Fitting a nanobody to the helices of an aldolase

The surface covered by this nanobody was a helical patch on an aldolase from Alphaproteobacteria, where aromatic and aliphatic side chains lay among charged ones. All structures here were modelled, and every statement about binding is a prediction drawn from those models, not a measurement.

Target sequence: MPNKKLSTTHEVNHALMTELEFKAVARRNKLLGYWLGDMMGLDEAAAEDYAIQVVYSDLEEPGDEDVIRKVMADIGENNLDVSEENIRQELDHLIRVARGQIEDESQ

Starting nanobody, numbered sequentially: QVQLQESGGGLVQAGGSLRLSCAASGHTSRLQVMGWFRQAPGKEREFVGAIEKYEGYTSYADSVKDRFTISRDNAKNTVYLEMNNLKPEDTAVYYCAASRRYSDDVSDPNVYDYWGQGTQVTVSS

Predicted structure:
Amino acid sequence: MPNKKLSTTHEVNHALMTELEFKAVARRNKLLGYWLGDMMGLDEAAAEDYAIQVVYSDLEEPGDEDVIRKVMADIGENNLDVSEENIRQELDHLIRVARGQIEDESQ
Amino acid sequence: QVQLQESGGGLVQAGGSLRLSCAASGHTSRLQVMGWFRQAPGKEREFVGAIEKYEGYTSYADSVKDRFTISRDNAKNTVYLEMNNLKPEDTAVYYCAASRRYSDDVSDPNVYDYWGQGTQVTVSS
Repeated sequence: MPNKKLSTTHEVNHALMTELEFKAVARRNKLLGYWLGDMMGLDEAAAEDYAIQVVYSDLEEPGDEDVIRKVMADIGENNLDVSEENIRQELDHLIRVARGQIEDESQ
Repeated sequence: QVQLQESGGGLVQAGGSLRLSCAASGHTSRLQVMGWFRQAPGKEREFVGAIEKYEGYTSYADSVKDRFTISRDNAKNTVYLEMNNLKPEDTAVYYCAASRRYSDDVSDPNVYDYWGQGTQVTVSS
């Protein structure tokens, strides 16, 4: 199969998909924060602030371990009945939600 | 539990406007998504649109995009559907629905945990 794709076009498509995935991960983390904030009984302003904290917690290390560490500490501090496995399953669910939302917004 | 009560339905001329309200009461703090569906006689229930609690993210069916607007007043636990440029094919019972979870397919009625009783909208030609 001949490779006729221009290098510049390929680089632009890759950069766009990387940007969309970065936005989707941030959106996922925000949705997780809203969900947990409501479970903790935070009012809406406090839940919004919490969701922002969850988003920023994911910027320090590759992968999801920063965000998981943060929310598991908060879950423990607030005595929520939510396990690390529950959080990993919720992240897997919410990334699909977030990708759909970011895709819709990019059109 | 959660109760949803729609209001604002009625009879309107084609080209007119109506604003529907859906007030949520009960244990509403975990509701993440609220949406509108409609059902015309002899047809299946059809997705109209939905809104998230925090981001204000909205989704709309293609048939109502650009004519309908969903908004939310979180202090009143109320969602609105502003319907403009109404057409006879918009005639239906409009139902409010709510979900405790975000979903990748908010148009699927099975995603929603709670439903209102519906309000009739009739658009005459």

Trial 1 made the swaps E55D/Y102F. In CDR2, E55 had paired with target K30 and hydrogen-bonded to Y34; in CDR3, Y102 had rested on target L31, L94 and V97. Predicted affinity was higher, and this design became the template, the basis for further swaps. D55 kept both polar links, while F102 met target L31, Y34 and L94. A ring without a hydroxyl may suit that nonpolar patch, though either swap could be responsible.

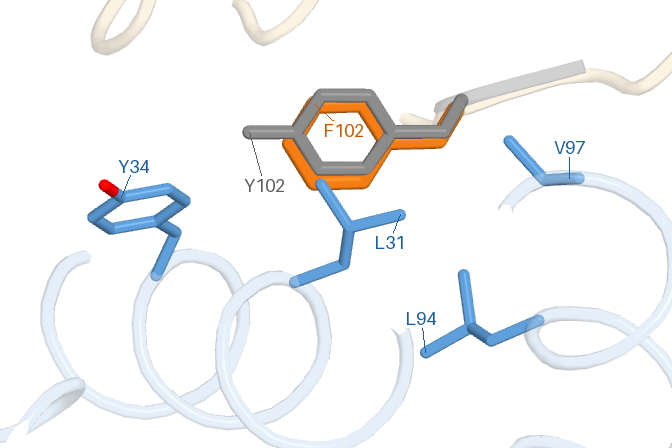
Y102F near target L31, Y34, L94 and V97, with the old side chain gray, the new one orange and target residues blue. The close-ups each come from a single predicted structure, whose polar contacts are dashed; the description keeps to bonds found in a majority of the models.

Trial 2 tested Q32L/V106P. Q32 in CDR1 had hydrogen-bonded to target D38, while V106 in CDR3 had no lasting contact. Predicted binding was stronger, and both swaps were kept. L32 lay against target W35, and P106 stayed uninvolved. Covering the tryptophan or stiffening the loop could have helped.

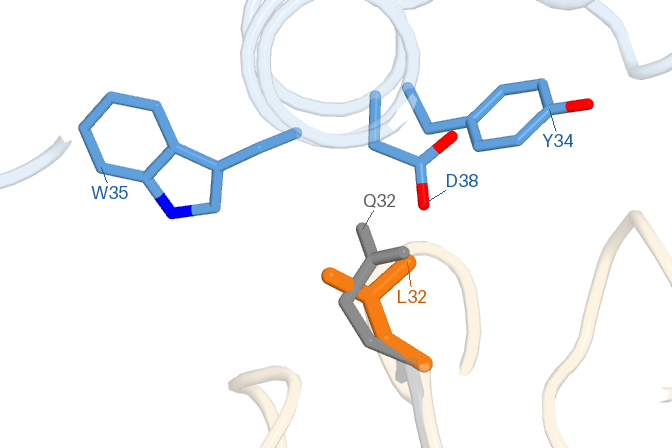
Q32L beside target Y34, W35 and D38.

Trial 3 changed CDR2 with Y54R/D55T. Y54 had lain against target Y34, D38, E44 and A47, hydrogen-bonding to D38; D55 had held target K30 and Y34. Predicted affinity was lower, so the template stood. R54 formed a salt bridge to target D38, but binder K53 lost its own, and T55 lacked both polar links. The new pairing apparently did not repay these losses.

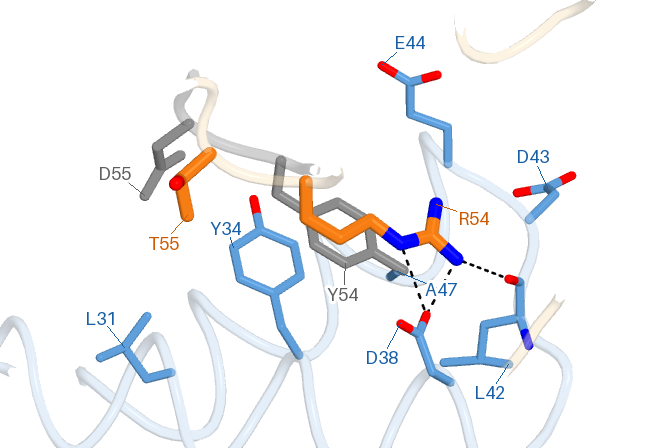
Y54R/D55T among target Y34, D38, L42 and E44.

Trial 4, Y54L/F102L, replaced the rings lying beside target D38 and L94, respectively, both of which also touched target Y34. Predicted binding was far weaker. The complex could not be modelled reliably, leaving the new contacts unknown. Leucine may be a poor substitute for a broad ring at one or both sites.

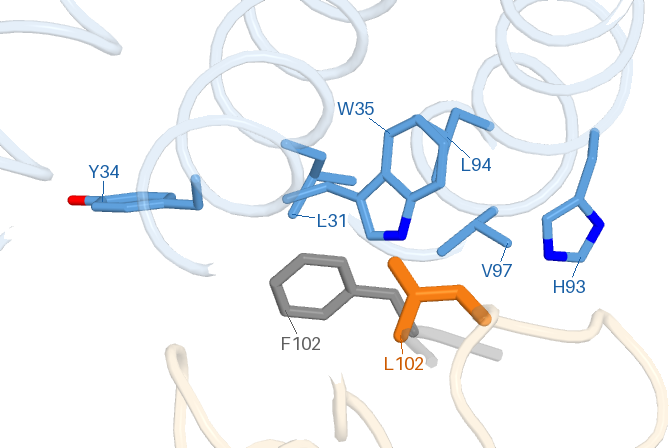
F102L near target L31, Y34, W35 and L94.

Trial 5 introduced L32I/R100F. L32 had rested on target W35, which R100 in CDR3 only grazed. Predicted affinity came out far lower. Both replacements met W35 much as before, and binder R101 even gained a salt bridge to target E90, so the contacts did not explain the drop.

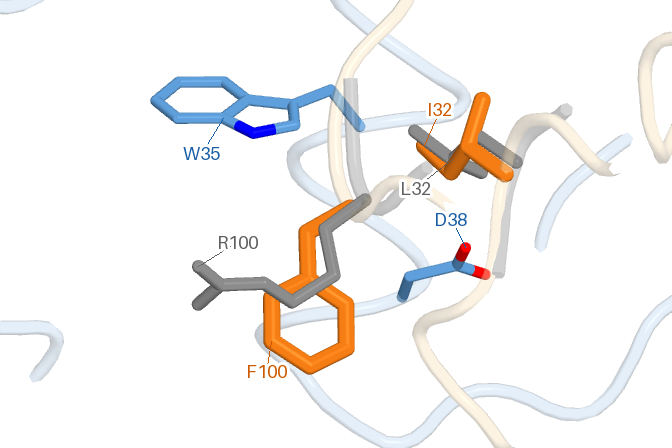
L32I/R100F beside target W35 and D38.

Trial 6 tried Y57A/F102I. Y57 in CDR2 had touched target Q101 and hydrogen-bonded to target D104, while F102 had covered the nonpolar patch. The result was much weaker predicted binding, with no dependable placement of the nanobody. Smaller side chains plausibly left one or both sites underfilled.

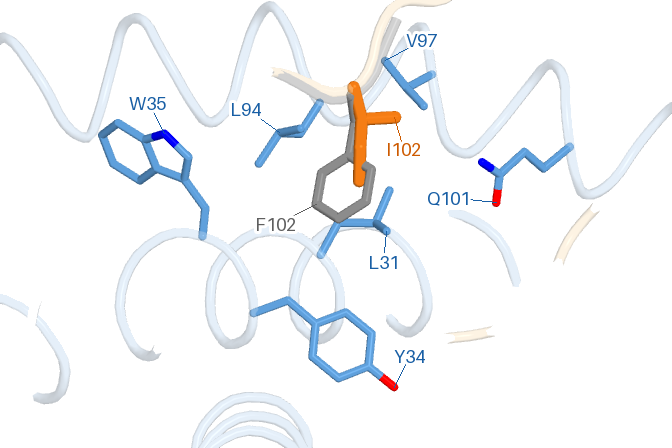
F102I, overlaid on the earlier design's pose, near target L31, Y34 and L94.

Trial 7 altered CDR3 with R101N/D105R. R101 had leaned on target H93, and D105 had no regular partner. Predicted affinity was higher, and the pair entered the template. N101 hydrogen-bonded to target E90, R105 remained unengaged, and binder L32 now also reached target D38. The new bond may have helped, as might removing an acid near an acidic target.

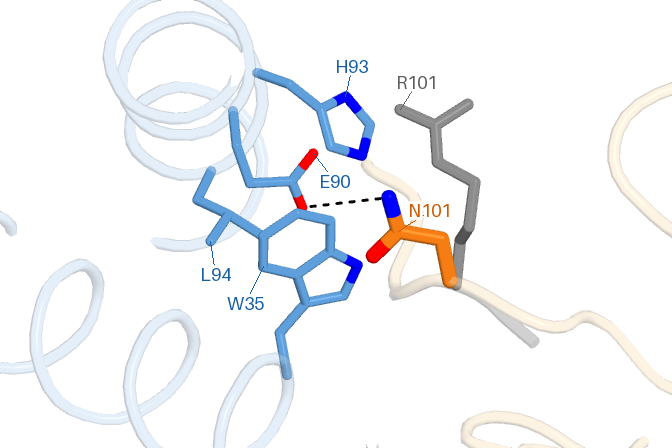
R101N near target E90, H93 and L94.

Trial 8 made N101F/F102R, where N101 had bonded to target E90 and F102 had covered target L31, Y34, L94 and V97. Predicted binding was far weaker, and the model gave no trustworthy arrangement. Phenylalanine cannot supply that hydrogen bond, and burying a charge among leucines is probably costly.

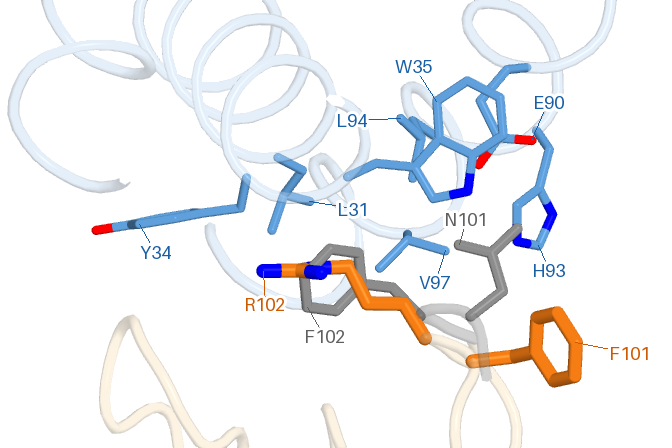
N101F/F102R among target L31, Y34, E90 and L94.

Trial 9 combined L32I/S103V. L32 had contacted target W35 and D38, while S103 in CDR3 had brushed target H93 and V97. Predicted affinity was essentially unchanged, and the template stayed. I32 kept only the W35 contact, and V103 remained peripheral. This tolerance cast suspicion on R100F in trial 5, although V103 could have masked a cost here.

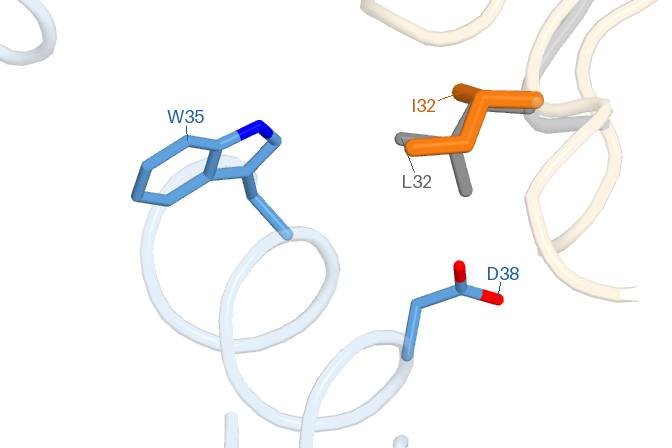
L32I beside target W35 and D38.

Trial 10 tested F102Y/D104T. F102 had occupied the nonpolar patch, and binder D104 in CDR3 had lain against target R96 and V97. Predicted affinity was much lower, and the binding geometry became uncertain. Since the starting design accommodated Y102, the hydroxyl alone seemed an incomplete explanation; losing an acid near target R96 may have mattered too.

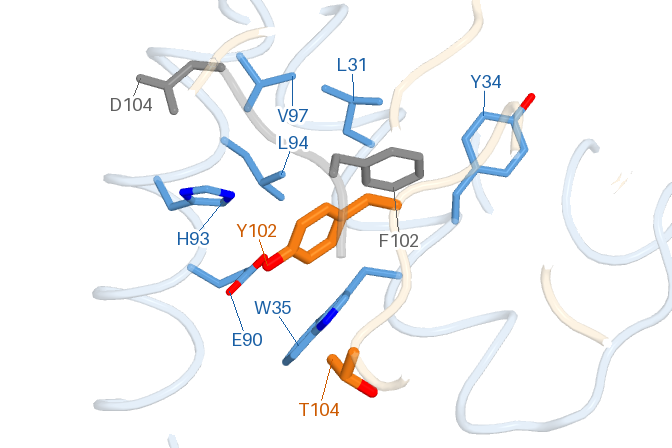
F102Y/D104T near target L31, Y34, H93 and V97.

Trial 11 applied Y54G/Y57H. Y54 had covered target Y34, E44 and A47 and bonded to D38; Y57 had engaged target Q101, D104 and E105. Binding was predicted to be far weaker. H57 still touched those partners and hydrogen-bonded to E105, but G54 scarcely reached target Y34. Binder D55 also lost hold of Y34, and N101 of target E90, suggesting that removing the ring at 54 loosened the wider interface.

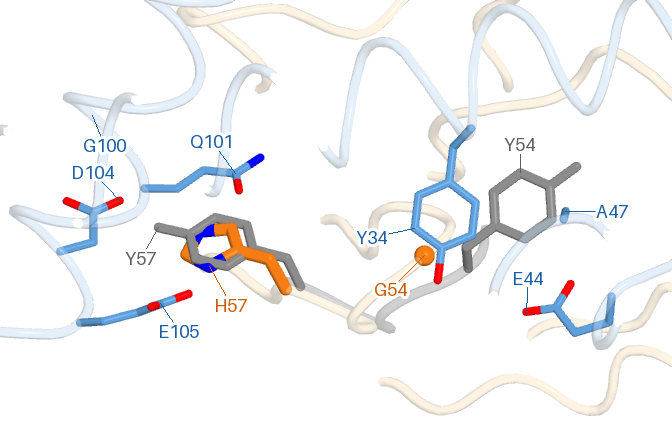
Y54G/Y57H among target Y34, E44, Q101 and E105.

Trial 12 used Y57I/N101S, replacing side chains that had hydrogen-bonded to target D104 and E90, respectively. Predicted affinity was lower. I57 retained only target Q101, and S101 found no steady partner. The missing bonds probably outweighed gains elsewhere, including a backbone hydrogen bond from binder R30 to target D38.

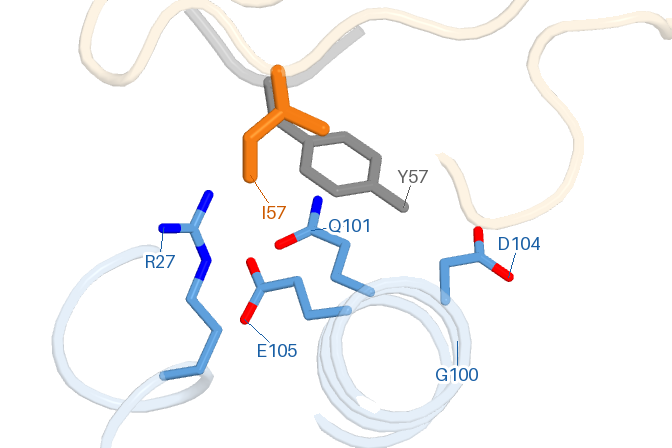
Y57I near target Q101, D104 and E105.

Trial 13 made the single CDR1 swap S29R, at a serine that had only skimmed target D38. Predicted binding was about the same, so the swap was not kept. R29 reached target G41, while binder L32 lost contact with D38, seemingly an even trade at the rim.

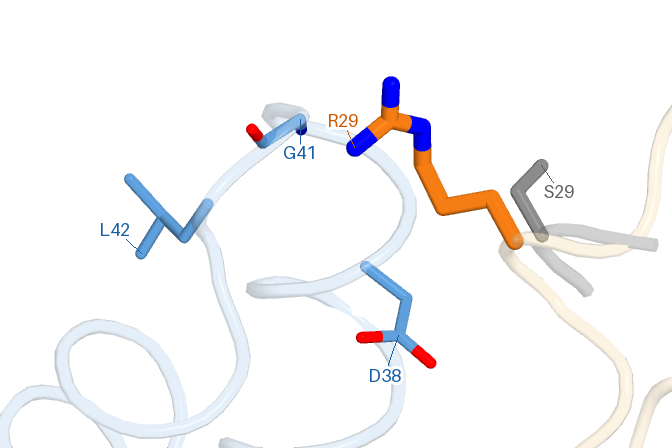
S29R beside target D38, G41 and L42.

Trial 14 made the single swap S103L, where the serine had lightly touched target H93 and V97. Predicted binding was stronger, giving a new template. L103 itself still made little contact, but neighbouring F102 now reached target W35. The benefit may therefore have been indirect, through a seating of the loop that valine had not provided.

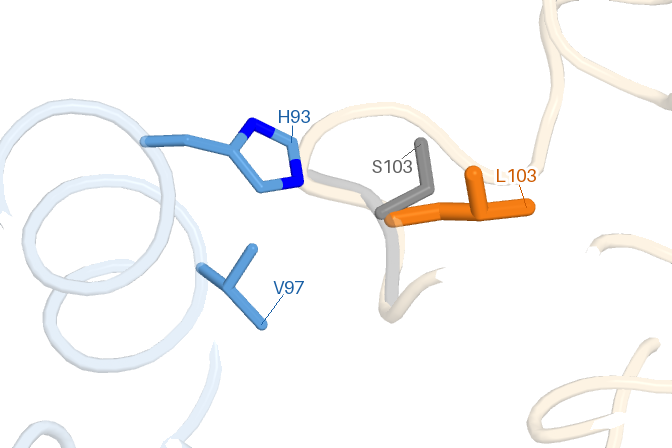
S103L beside target H93 and V97.

Trial 15 reversed two charges with R30E/E52R. R30 in CDR1 had rested on target M39, and E52 in CDR2 had hydrogen-bonded to target Q101. Predicted affinity was far lower, and no reliable complex emerged. Target D38 might have repelled E30, or R52 might have fitted poorly beside Q101.

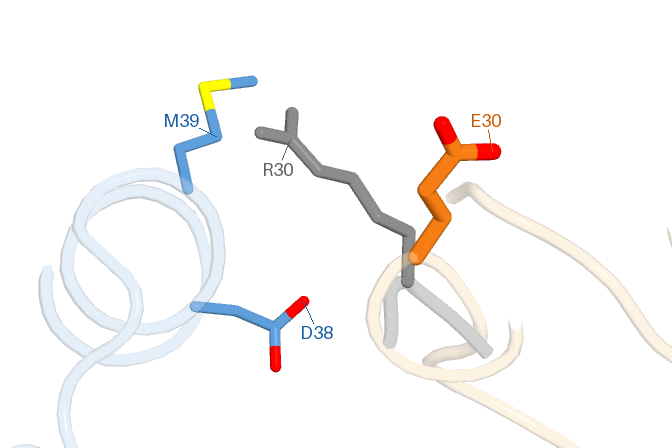
R30E, overlaid on the earlier design's pose, near target D38 and M39.

Trial 16 paired S29K/E52W. S29 had grazed target D38, and E52 had bonded to target Q101. Predicted binding was weaker. Neither replacement made much contact, and binder D55 lost its polar links to target K30 and Y34. As position 29 had tolerated arginine, the bulky tryptophan disturbing CDR2 was the likelier cause.

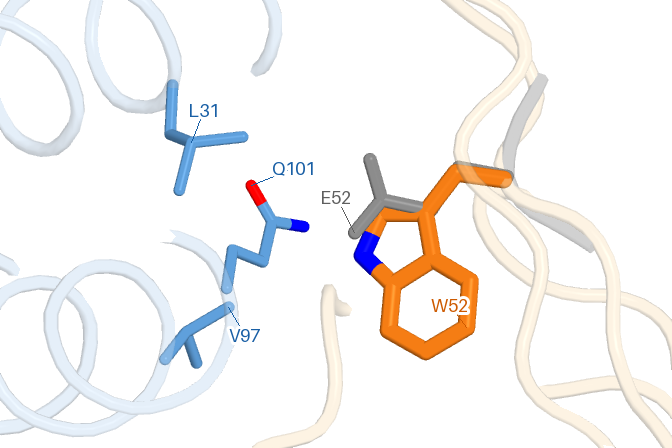
E52W near target L31, V97 and Q101.

The best design was the template from trial 14, carrying Q32L/E55D/R101N/Y102F/S103L/D105R/V106P. Its interface was modelled with confidence, and its predicted affinity was far higher than the starting nanobody's.

Final sequence: QVQLQESGGGLVQAGGSLRLSCAASGHTSRLLVMGWFRQAPGKEREFVGAIEKYDGYTSYADSVKDRFTISRDNAKNTVYLEMNNLKPEDTAVYYCAASRNFLDRPSDPNVYDYWGQGTQVTVSS

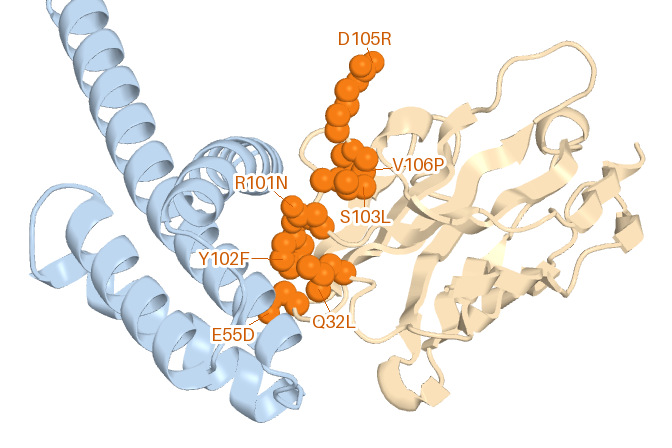
The final complex, with the target pale blue, the binder pale orange and side chains that differ from the start as orange spheres.

Overall, the predictions favored a nonpolar centre: phenylalanine at binder position 102 against target L31, Y34, W35, L94 and V97, leucine next to it at 103, and an aliphatic side chain at 32 on target W35. Around it they favored tyrosines at 54 and 57, combining broad contact with hydrogen bonds to target D38 and D104. The preferred polar pairs, binder first, were E52 with Q101, K53 with D38, D55 with K30, N101 with E90, and D104 with R96.

The predictions argued against shrinking the aromatic side chains, placing charge at 102, putting phenylalanine at 100, adding bulk at 52, making 30 acidic, or removing the acids at 55 and 104. These warnings all came from paired swaps, so the blame on any one position remained an inference.